# Side-chain changes in a minibinder for ribosomal protein uS8

The target was bacterial small ribosomal subunit protein uS8: MISDPIADMLTTIRNGGAAKNKIVETPTSKIKLEILKVLKDSLYITDYKLEDRVIKIFLKYYDKDFVIQRIKRISKPGVRIYRKSKGIKKTLGGHGMQIVSTPKGLMTDNQARKEKMGGEVLCEIW

The starting design was a 64-residue minibinder: GVTLRDVLELLHEASVLARRIKRNGAPPAKVERVYRLIVLSAENEDDNELRARYLREAIRIAKQ

Predicted complex (target, then binder):
């Protein structure tokens, strides 16, 4: 069995938004909390809270439409995807972002380019 | 001044509206115009005021 807790959380968010749920839950982990901080800072979710060993994720809607149109897992266990800073390109369509794991922590593709840092591309959101 | 947070709020509103008008059968030229403005905003990532101007125009057109 190949575990991918990041993919599991992204699927939970995707399904929750499709179902118009206000809150979804995922088992806690450090990497999930770091990803959620980037999503909150980029205004793709309203908030997240760790309660006990469960993360409650407060999904964001604009006039009943889910803010997130698409969430894609890029780097996966067994098929890791790394990019040098010059290889981190703007998201197609110009209105999304990638989350990149760098030596300085998780950040957006825009931030990674500005800091001239490469890293593992974890996921893409738009 | 216009902050990154302001731009992100406008971006999400413009993006949601673009998807909504496309889903609701708006003329393809109108949908293309709205998306083009969103792309123009993204191409100016160091100028929040210009980004906001493009996004506000996208929103205005989407609401026509």
């Amino acid at each position: 069995m190949i575990s991918d807790p990041i993919a599991d959380m992204l699927t939970t968010i995707r399904n929750g938004g499709a179902a118009k749920n206000k809150i979804v839950e995922t088992p806690t982990s450090k990497i999930k909390l770091e990803i959620l901080k980037v999503l909150k800072d980029s205004l793709y979710i309203t908030d997240y809270k760790l309660e006990d060993r469960v993360i409650k994720i407060f999904l964001k809607y604009y006039d009943k439409d889910f803010v997130i149109q698409r969430i894609k897992r890029i780097s996966k266990p067994g098929v890791r995807i790394y990019r040098k800073s010059k290889g981190i390109k703007k998201t197609l369509g110009g209105h999304g972002m990638q989350i990149v794991s760098t030596p300085k922590g998780l950040m957006t593709d825009n931030q990674a380019r500005k800091e001239k840092m490469g890293g593992e591309v974890l996921c893409e959101i738009w | 001044g216009v902050t990154l947070r302001d731009v992100l709020e406008l971006l999400h509103e413009a993006s949601v509206l673009a998807r909504r008008i496309k889903r609701n059968g708006a003329p393809p030229a109108k949908v293309e115009r709205v998306y083009r403005l969103i792309v123009l905003s993204a191409e100016n990532e160091d100028d929040n005021e210009l980004r906001a101007r493009y996004l506000r125009e996208a929103i205005r057109i989407a609401k026509q």

Every structure and change in binding described here was predicted, not measured.

## L11->E and E45->S

The binder's L11, in helix 1, only grazed target H95, while its loop residue E45 formed a salt bridge with target R113. The bottom line on L11->E and E45->S: predicted binding was about the same, so the start remained the running best.

E11 still grazed target H95, S45 found no steady partner, and binder A42 lost its contact with target G94. The contacts did not explain why losing the bridge cost so little.

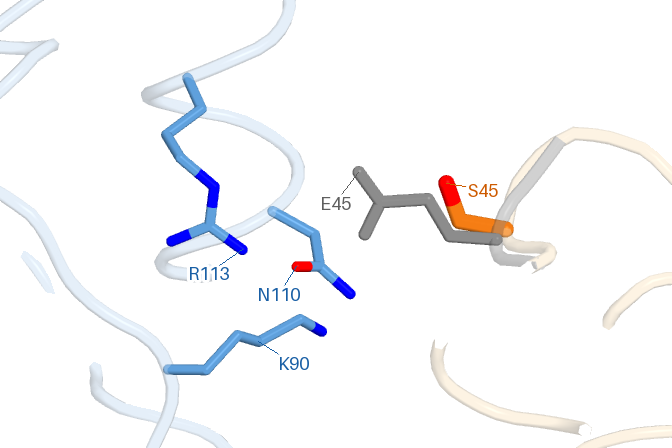
E45->S beside target K90, N110 and R113, with the old side chain gray, the new one orange and target residues blue. Here and below, any dashes link polar atoms that lie close in one sampled model; the text counts only contacts that most of the models share.

## L8->Y and V39->H

In helix 1, L8 lay against target S42 and L43, and in helix 2, V39 rested on target G93. In the variant with L8->Y and V39->H, predicted recognition of the target was better, and both changes entered the running best.

Y8 kept leucine's partners, while H39 hydrogen-bonded to the target's H95 and G93 backbone. Binder A42 shifted from target G94 to H95, E45 picked up target N110, and E9 lost its salt bridge to target K60. Tyrosine's broader face or the new hydrogen bonds could have been responsible.

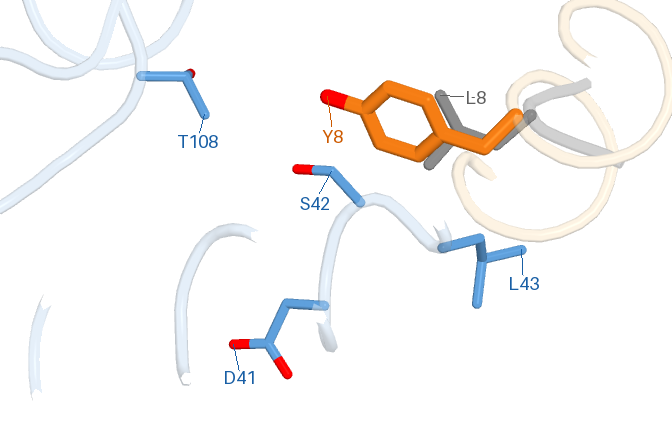
L8->Y beside target D41, S42, L43 and T108.

## Y8->H and R19->L

Y8 covered target S42 and L43. Farther along helix 1, R19 hydrogen-bonded to the backbone of target F66 and V67 and leaned on Q69. The computed call on Y8->H with R19->L was far worse.

The binder could not be placed reliably, leaving no contacts to read. Leucine's side chain cannot donate hydrogen bonds, and histidine is smaller than tyrosine, so either change may have hurt.

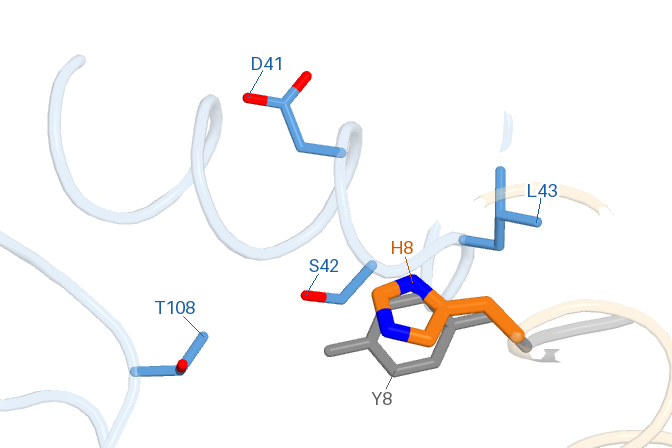
Y8->H near target D41, S42, L43 and T108.

## H12->I and R19->N

H12, in the middle of helix 1, hydrogen-bonded to the backbone of target S42 and L43 and nestled against L43, Y44 and V67. Binder R19 held the target backbone at F66 and V67. On the target, H12->I with R19->N was a predicted impairment.

I12 touched only target L43 and V67, N19 hydrogen-bonded to target Q69, and binder H39 stopped packing against target G93. Both changed positions had lost their backbone hydrogen bonds, the likely cost.

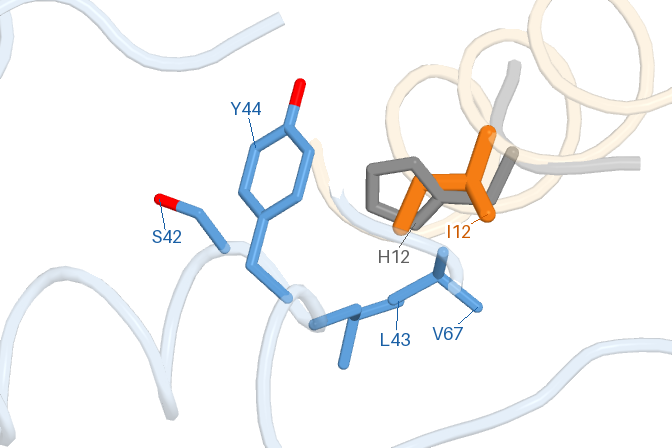
H12->I among target S42, L43, Y44 and V67.

## Y8->L and R20->E

Y8 sat on target S42 and L43. R20, late in helix 1, formed salt bridges with target D63 and D65 and a hydrogen bond to the D63 backbone. For Y8->L with R20->E, the bottom line was much poorer predicted binding.

No trustworthy arrangement of the complex emerged. Leucine had already been tolerated at position 8 in the start, so suspicion fell on E20, which would face two aspartates with a negative charge of its own.

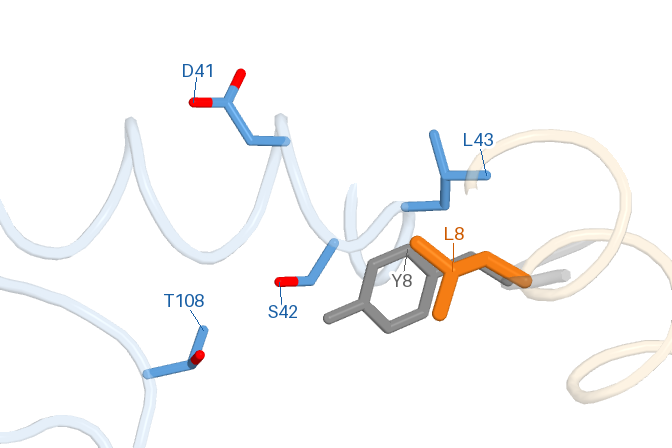
Y8->L next to target D41, S42, L43 and T108.

## E9->D and R20->K

E9, in helix 1, touched target L43, and R20 paired with target D63 and D65. With E9->D and R20->K, which both preserve charge, modelled recognition was far poorer.

The binder's position became uncertain, suggesting that charge alone was not enough. Lysine lacks arginine's flat fan of hydrogen-bond donors, though aspartate's shorter reach could also have mattered.

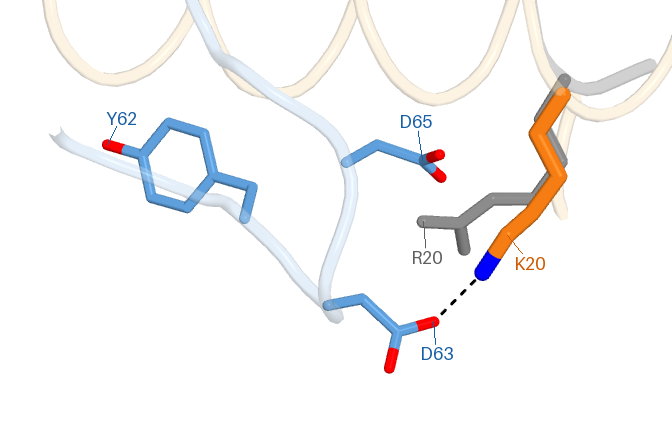
R20->K with target Y62, D63 and D65.

## L11->F and E45->R

L11 brushed target Y44 and H95, while E45 lay against target N110 and bridged to R113. The predicted call on L11->F with E45->R was worse.

F11 settled onto target H95, E9 regained its bridge to target K60, and R19 added a hydrogen bond to target Q69. However, R45 put a positive charge close to target R113, and that repulsion plausibly outweighed the additions.

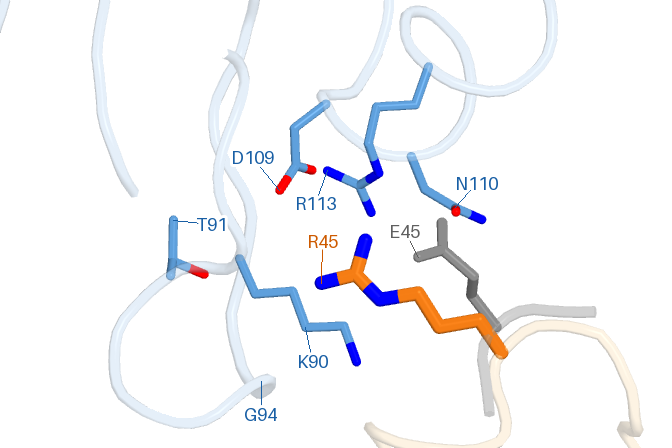
E45->R near target K90, D109, N110 and R113.

## H12->T and R19->L

H12 bonded to the target backbone at S42 and L43, as binder R19 did at F66 and V67. Against this target, H12->T with R19->L was expected to be a severe impairment.

There was no dependable binding geometry. Threonine is probably too short to replace histidine's bonds, and leucine cannot replace arginine's, so two anchors may have gone together.

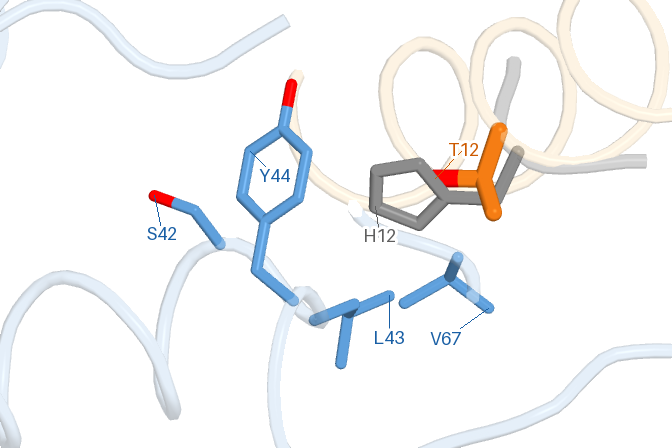
H12->T beside target S42, L43, Y44 and V67.

## Y8->S and H12->V

Y8 and H12, one helical turn apart, shared target S42 and L43. The upshot of Y8->S and H12->V was much weaker predicted binding.

S8 reached only target L43, and V12 only target L43 and V67. Binder R20 also lost its bond to the target's D63 backbone. Contacts appeared elsewhere, including binder Y35 against target H95, but apparently could not offset the reduced packing and missing hydrogen bonds.

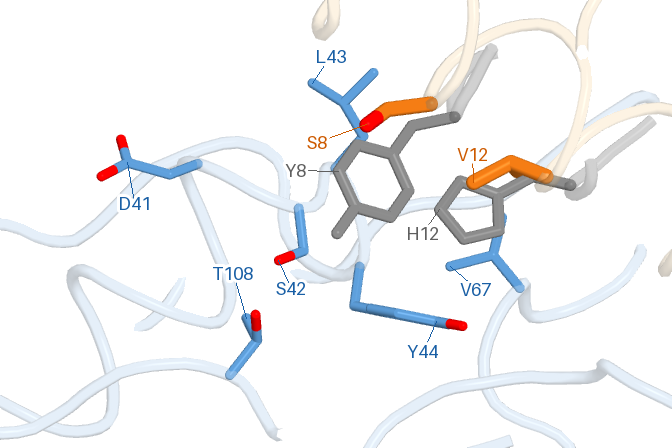
H12->V and Y8->S with target S42, L43, Y44 and V67.

## H12->W and R20->N

H12 fitted against target L43, Y44 and V67, and R20 engaged target D63 and D65. In the variant carrying H12->W and R20->N, computed recognition was far poorer.

The model could not dock it convincingly. Tryptophan may be too bulky for histidine's site, while short, neutral asparagine cannot form salt bridges.

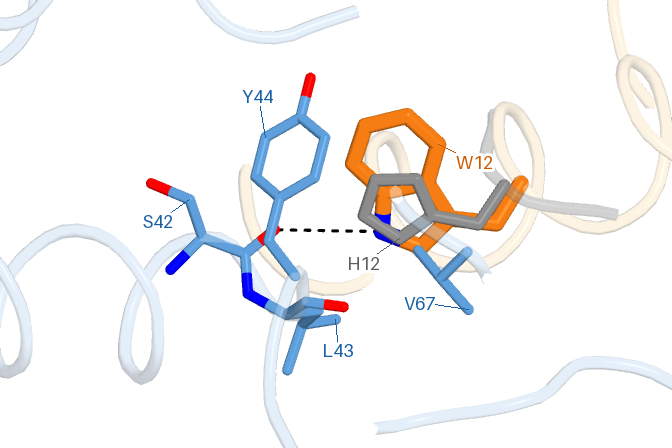
H12->W among target S42, L43, Y44 and V67.

## E13->I and H39->V

E13, in helix 1, touched and hydrogen-bonded to target Y62, while H39 bonded to target G93 and H95. The computed call on E13->I with the reversion H39->V was better, making this the running best.

I13 lay against target Y62, and V39 only skimmed target G93. A nonpolar side chain may suit the tyrosine ring better than glutamate, which is costly to strip of water. The changes were not tried separately, but H39's hydrogen bonds appeared dispensable.

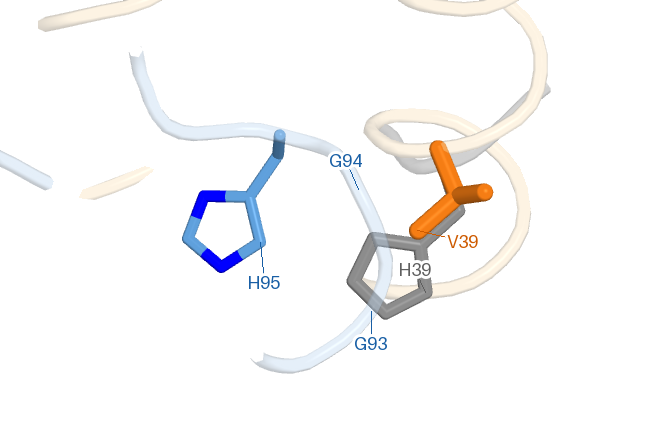
H39->V beside target G93, G94 and H95.

## H12->V and I13->W

H12 gripped the target backbone at S42 and L43, and its neighbor I13 rested on target Y62. On the target, H12->V with I13->W meant a large predicted impairment.

How the binder would sit was unresolved. Valine had already failed to reproduce histidine's bonds, and tryptophan may have added crowding.

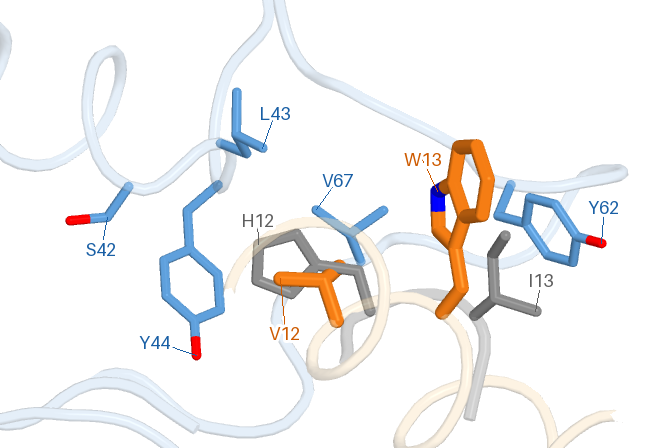
H12->V and I13->W with target S42, L43, Y44, Y62 and V67.

## R20->P and Y35->F

R20 bridged to target D63 and D65, whereas Y35, in helix 2, had no consistent target partner. The bottom line on R20->P and Y35->F: far poorer predicted binding.

No reliable complex was found. Proline was the likelier cause, since it removes the charge and tends to disrupt helices.

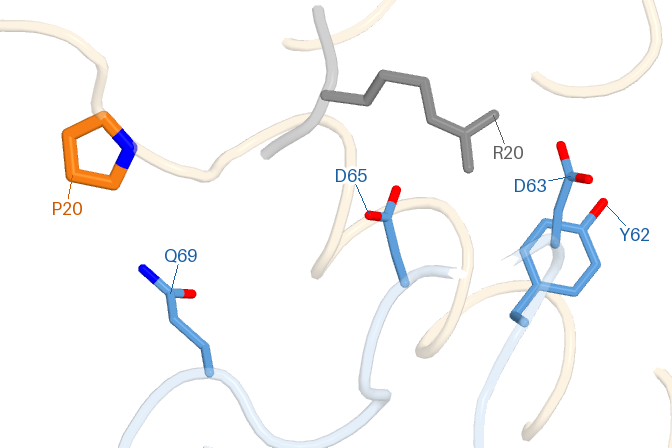
R20->P, with the variant laid onto the earlier design's pose, near target Y62, D63, D65 and Q69.

## R23->H and E45->H

R23, toward the end of helix 1, paired with target D65. Binder E45 now bridged to target K90 and R113 and hydrogen-bonded to N110. With R23->H and E45->H, modelled recognition was poorer.

Neither histidine kept a lasting target contact. Being mostly neutral, histidine was probably a weak substitute for either charge.

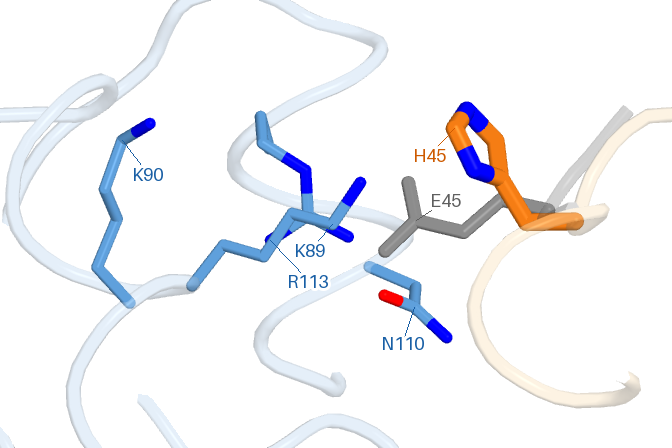
E45->H near target K89, K90, N110 and R113.

## R23->G and E45->Q

Again, R23 began paired with target D65, and E45 with target K90 and R113. For R23->G with E45->Q, the predicted call was far worse.

G23 made no steady contact, and Q45 kept the hydrogen bond to target N110 but neither salt bridge. Contacts alone did not explain a steeper drop than with the histidines, although glycine may have loosened the helix.

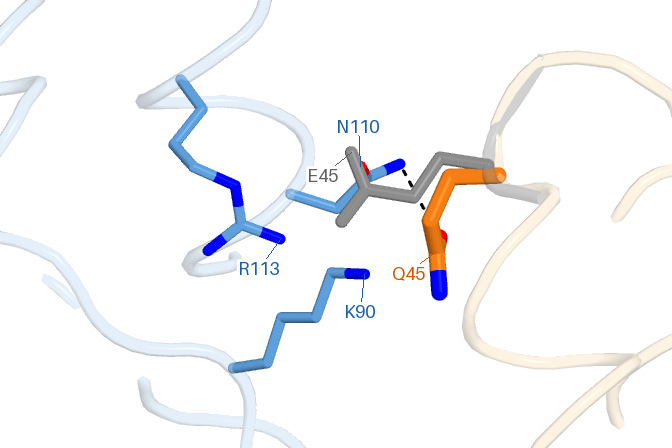
E45->Q beside target K90, N110 and R113.

## L11->G and Y35->R

L11 made only glancing contact with target Y44 and H95, and Y35 had no steady hold on the target. L11->G with Y35->R was a predicted improvement, and both joined the running best.

G11 hardly met target H95, and R35 found no regular partner. Elsewhere, R19 gained a hydrogen bond to target Q69, and R20 gained one to the target's Y62 backbone while losing its packing against D63. The helices may have settled differently, but contacts at the changed positions did not explain the gain.

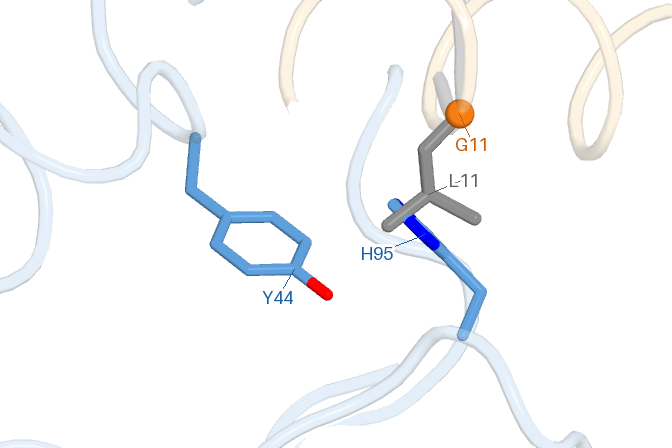
L11->G near target Y44 and H95.

## R5->M and L17->F

In helix 1, R5 leaned on target L43, and L17 on target Y62. The upshot of R5->M and L17->F was poorer predicted binding.

M5 touched target D41 and L43, and F17 stayed on target Y62. However, binder V16 lost target V67, and R20 lost its bond to the target's D63 backbone. Perhaps the larger ring nudged the helix, though the methionine could share the blame.

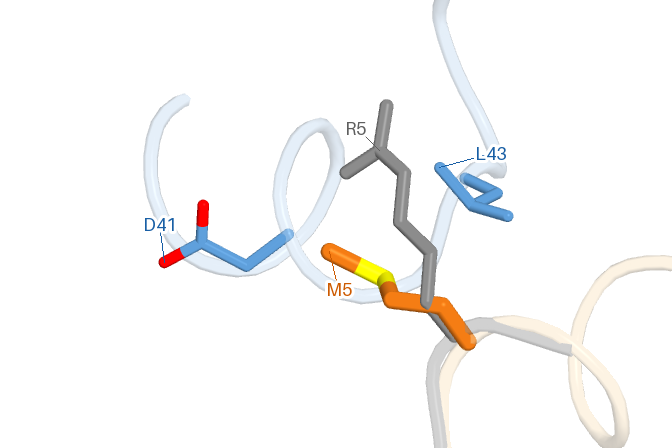
R5->M beside target D41 and L43.

## H12->F and I13->T

H12 bonded to the backbone of target S42 and L43, while I13 covered target Y62. In the variant with H12->F and I13->T, predicted recognition was far poorer.

The binder's placement was unreliable. Phenylalanine keeps a ring but lacks histidine's hydrogen-bonding nitrogens, and threonine offers less nonpolar surface than isoleucine. Either loss could have contributed.

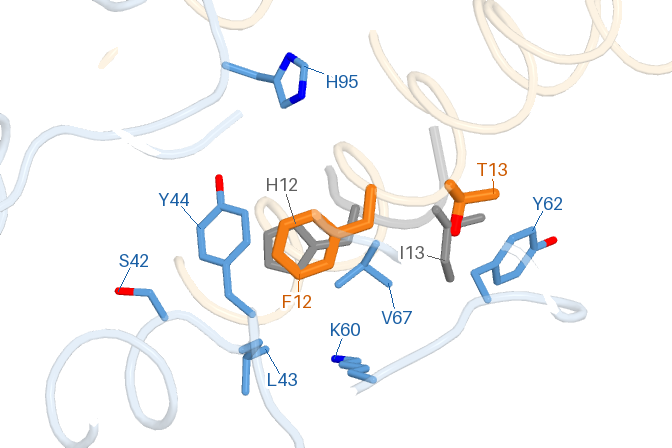
H12->F and I13->T with target S42, L43, Y44, Y62 and V67.

## The final design and what uS8 wants

The overall best carried L8->Y, L11->G, E13->I and Y35->R, with position 39 back at valine. Its interface was confidently modelled, and its predicted binding was far better than the start's.

Final sequence: GVTLRDVYELGHIASVLARRIKRNGAPPAKVERVRRLIVLSAENEDDNELRARYLREAIRIAKQ

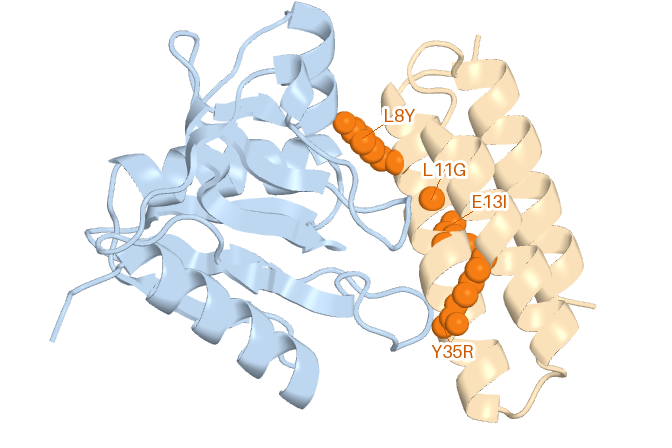
The final complex, with the target pale blue, the binder pale orange and side chains that differ from the start as orange spheres.

The predictions favored an interface carried mainly by helix 1. Histidine at position 12 combined packing with hydrogen bonds to the target's S42 and L43 backbone. Arginine at 19 bonded to target F66 and Q69, and arginines at 20 and 23 met the target's acidic loop around D63 and D65. Every variant that replaced one of these four fared worse, although each carried a second change.

Around those anchors, the favored design put tyrosine at 8 over target D41, S42 and L43, and aliphatic side chains at 13, 16 and 17 around target Y62. Binder I38 and A42 rested on target H95 and G94, and glutamate at 45 paired with target R113, though serine was tolerated there in one variant. G11 and R35 had no clear contact role.

The predictions argued against facing the target's charges with like ones, trading backbone hydrogen bonds for packing alone, and putting proline or glycine in place of the arginines late in helix 1.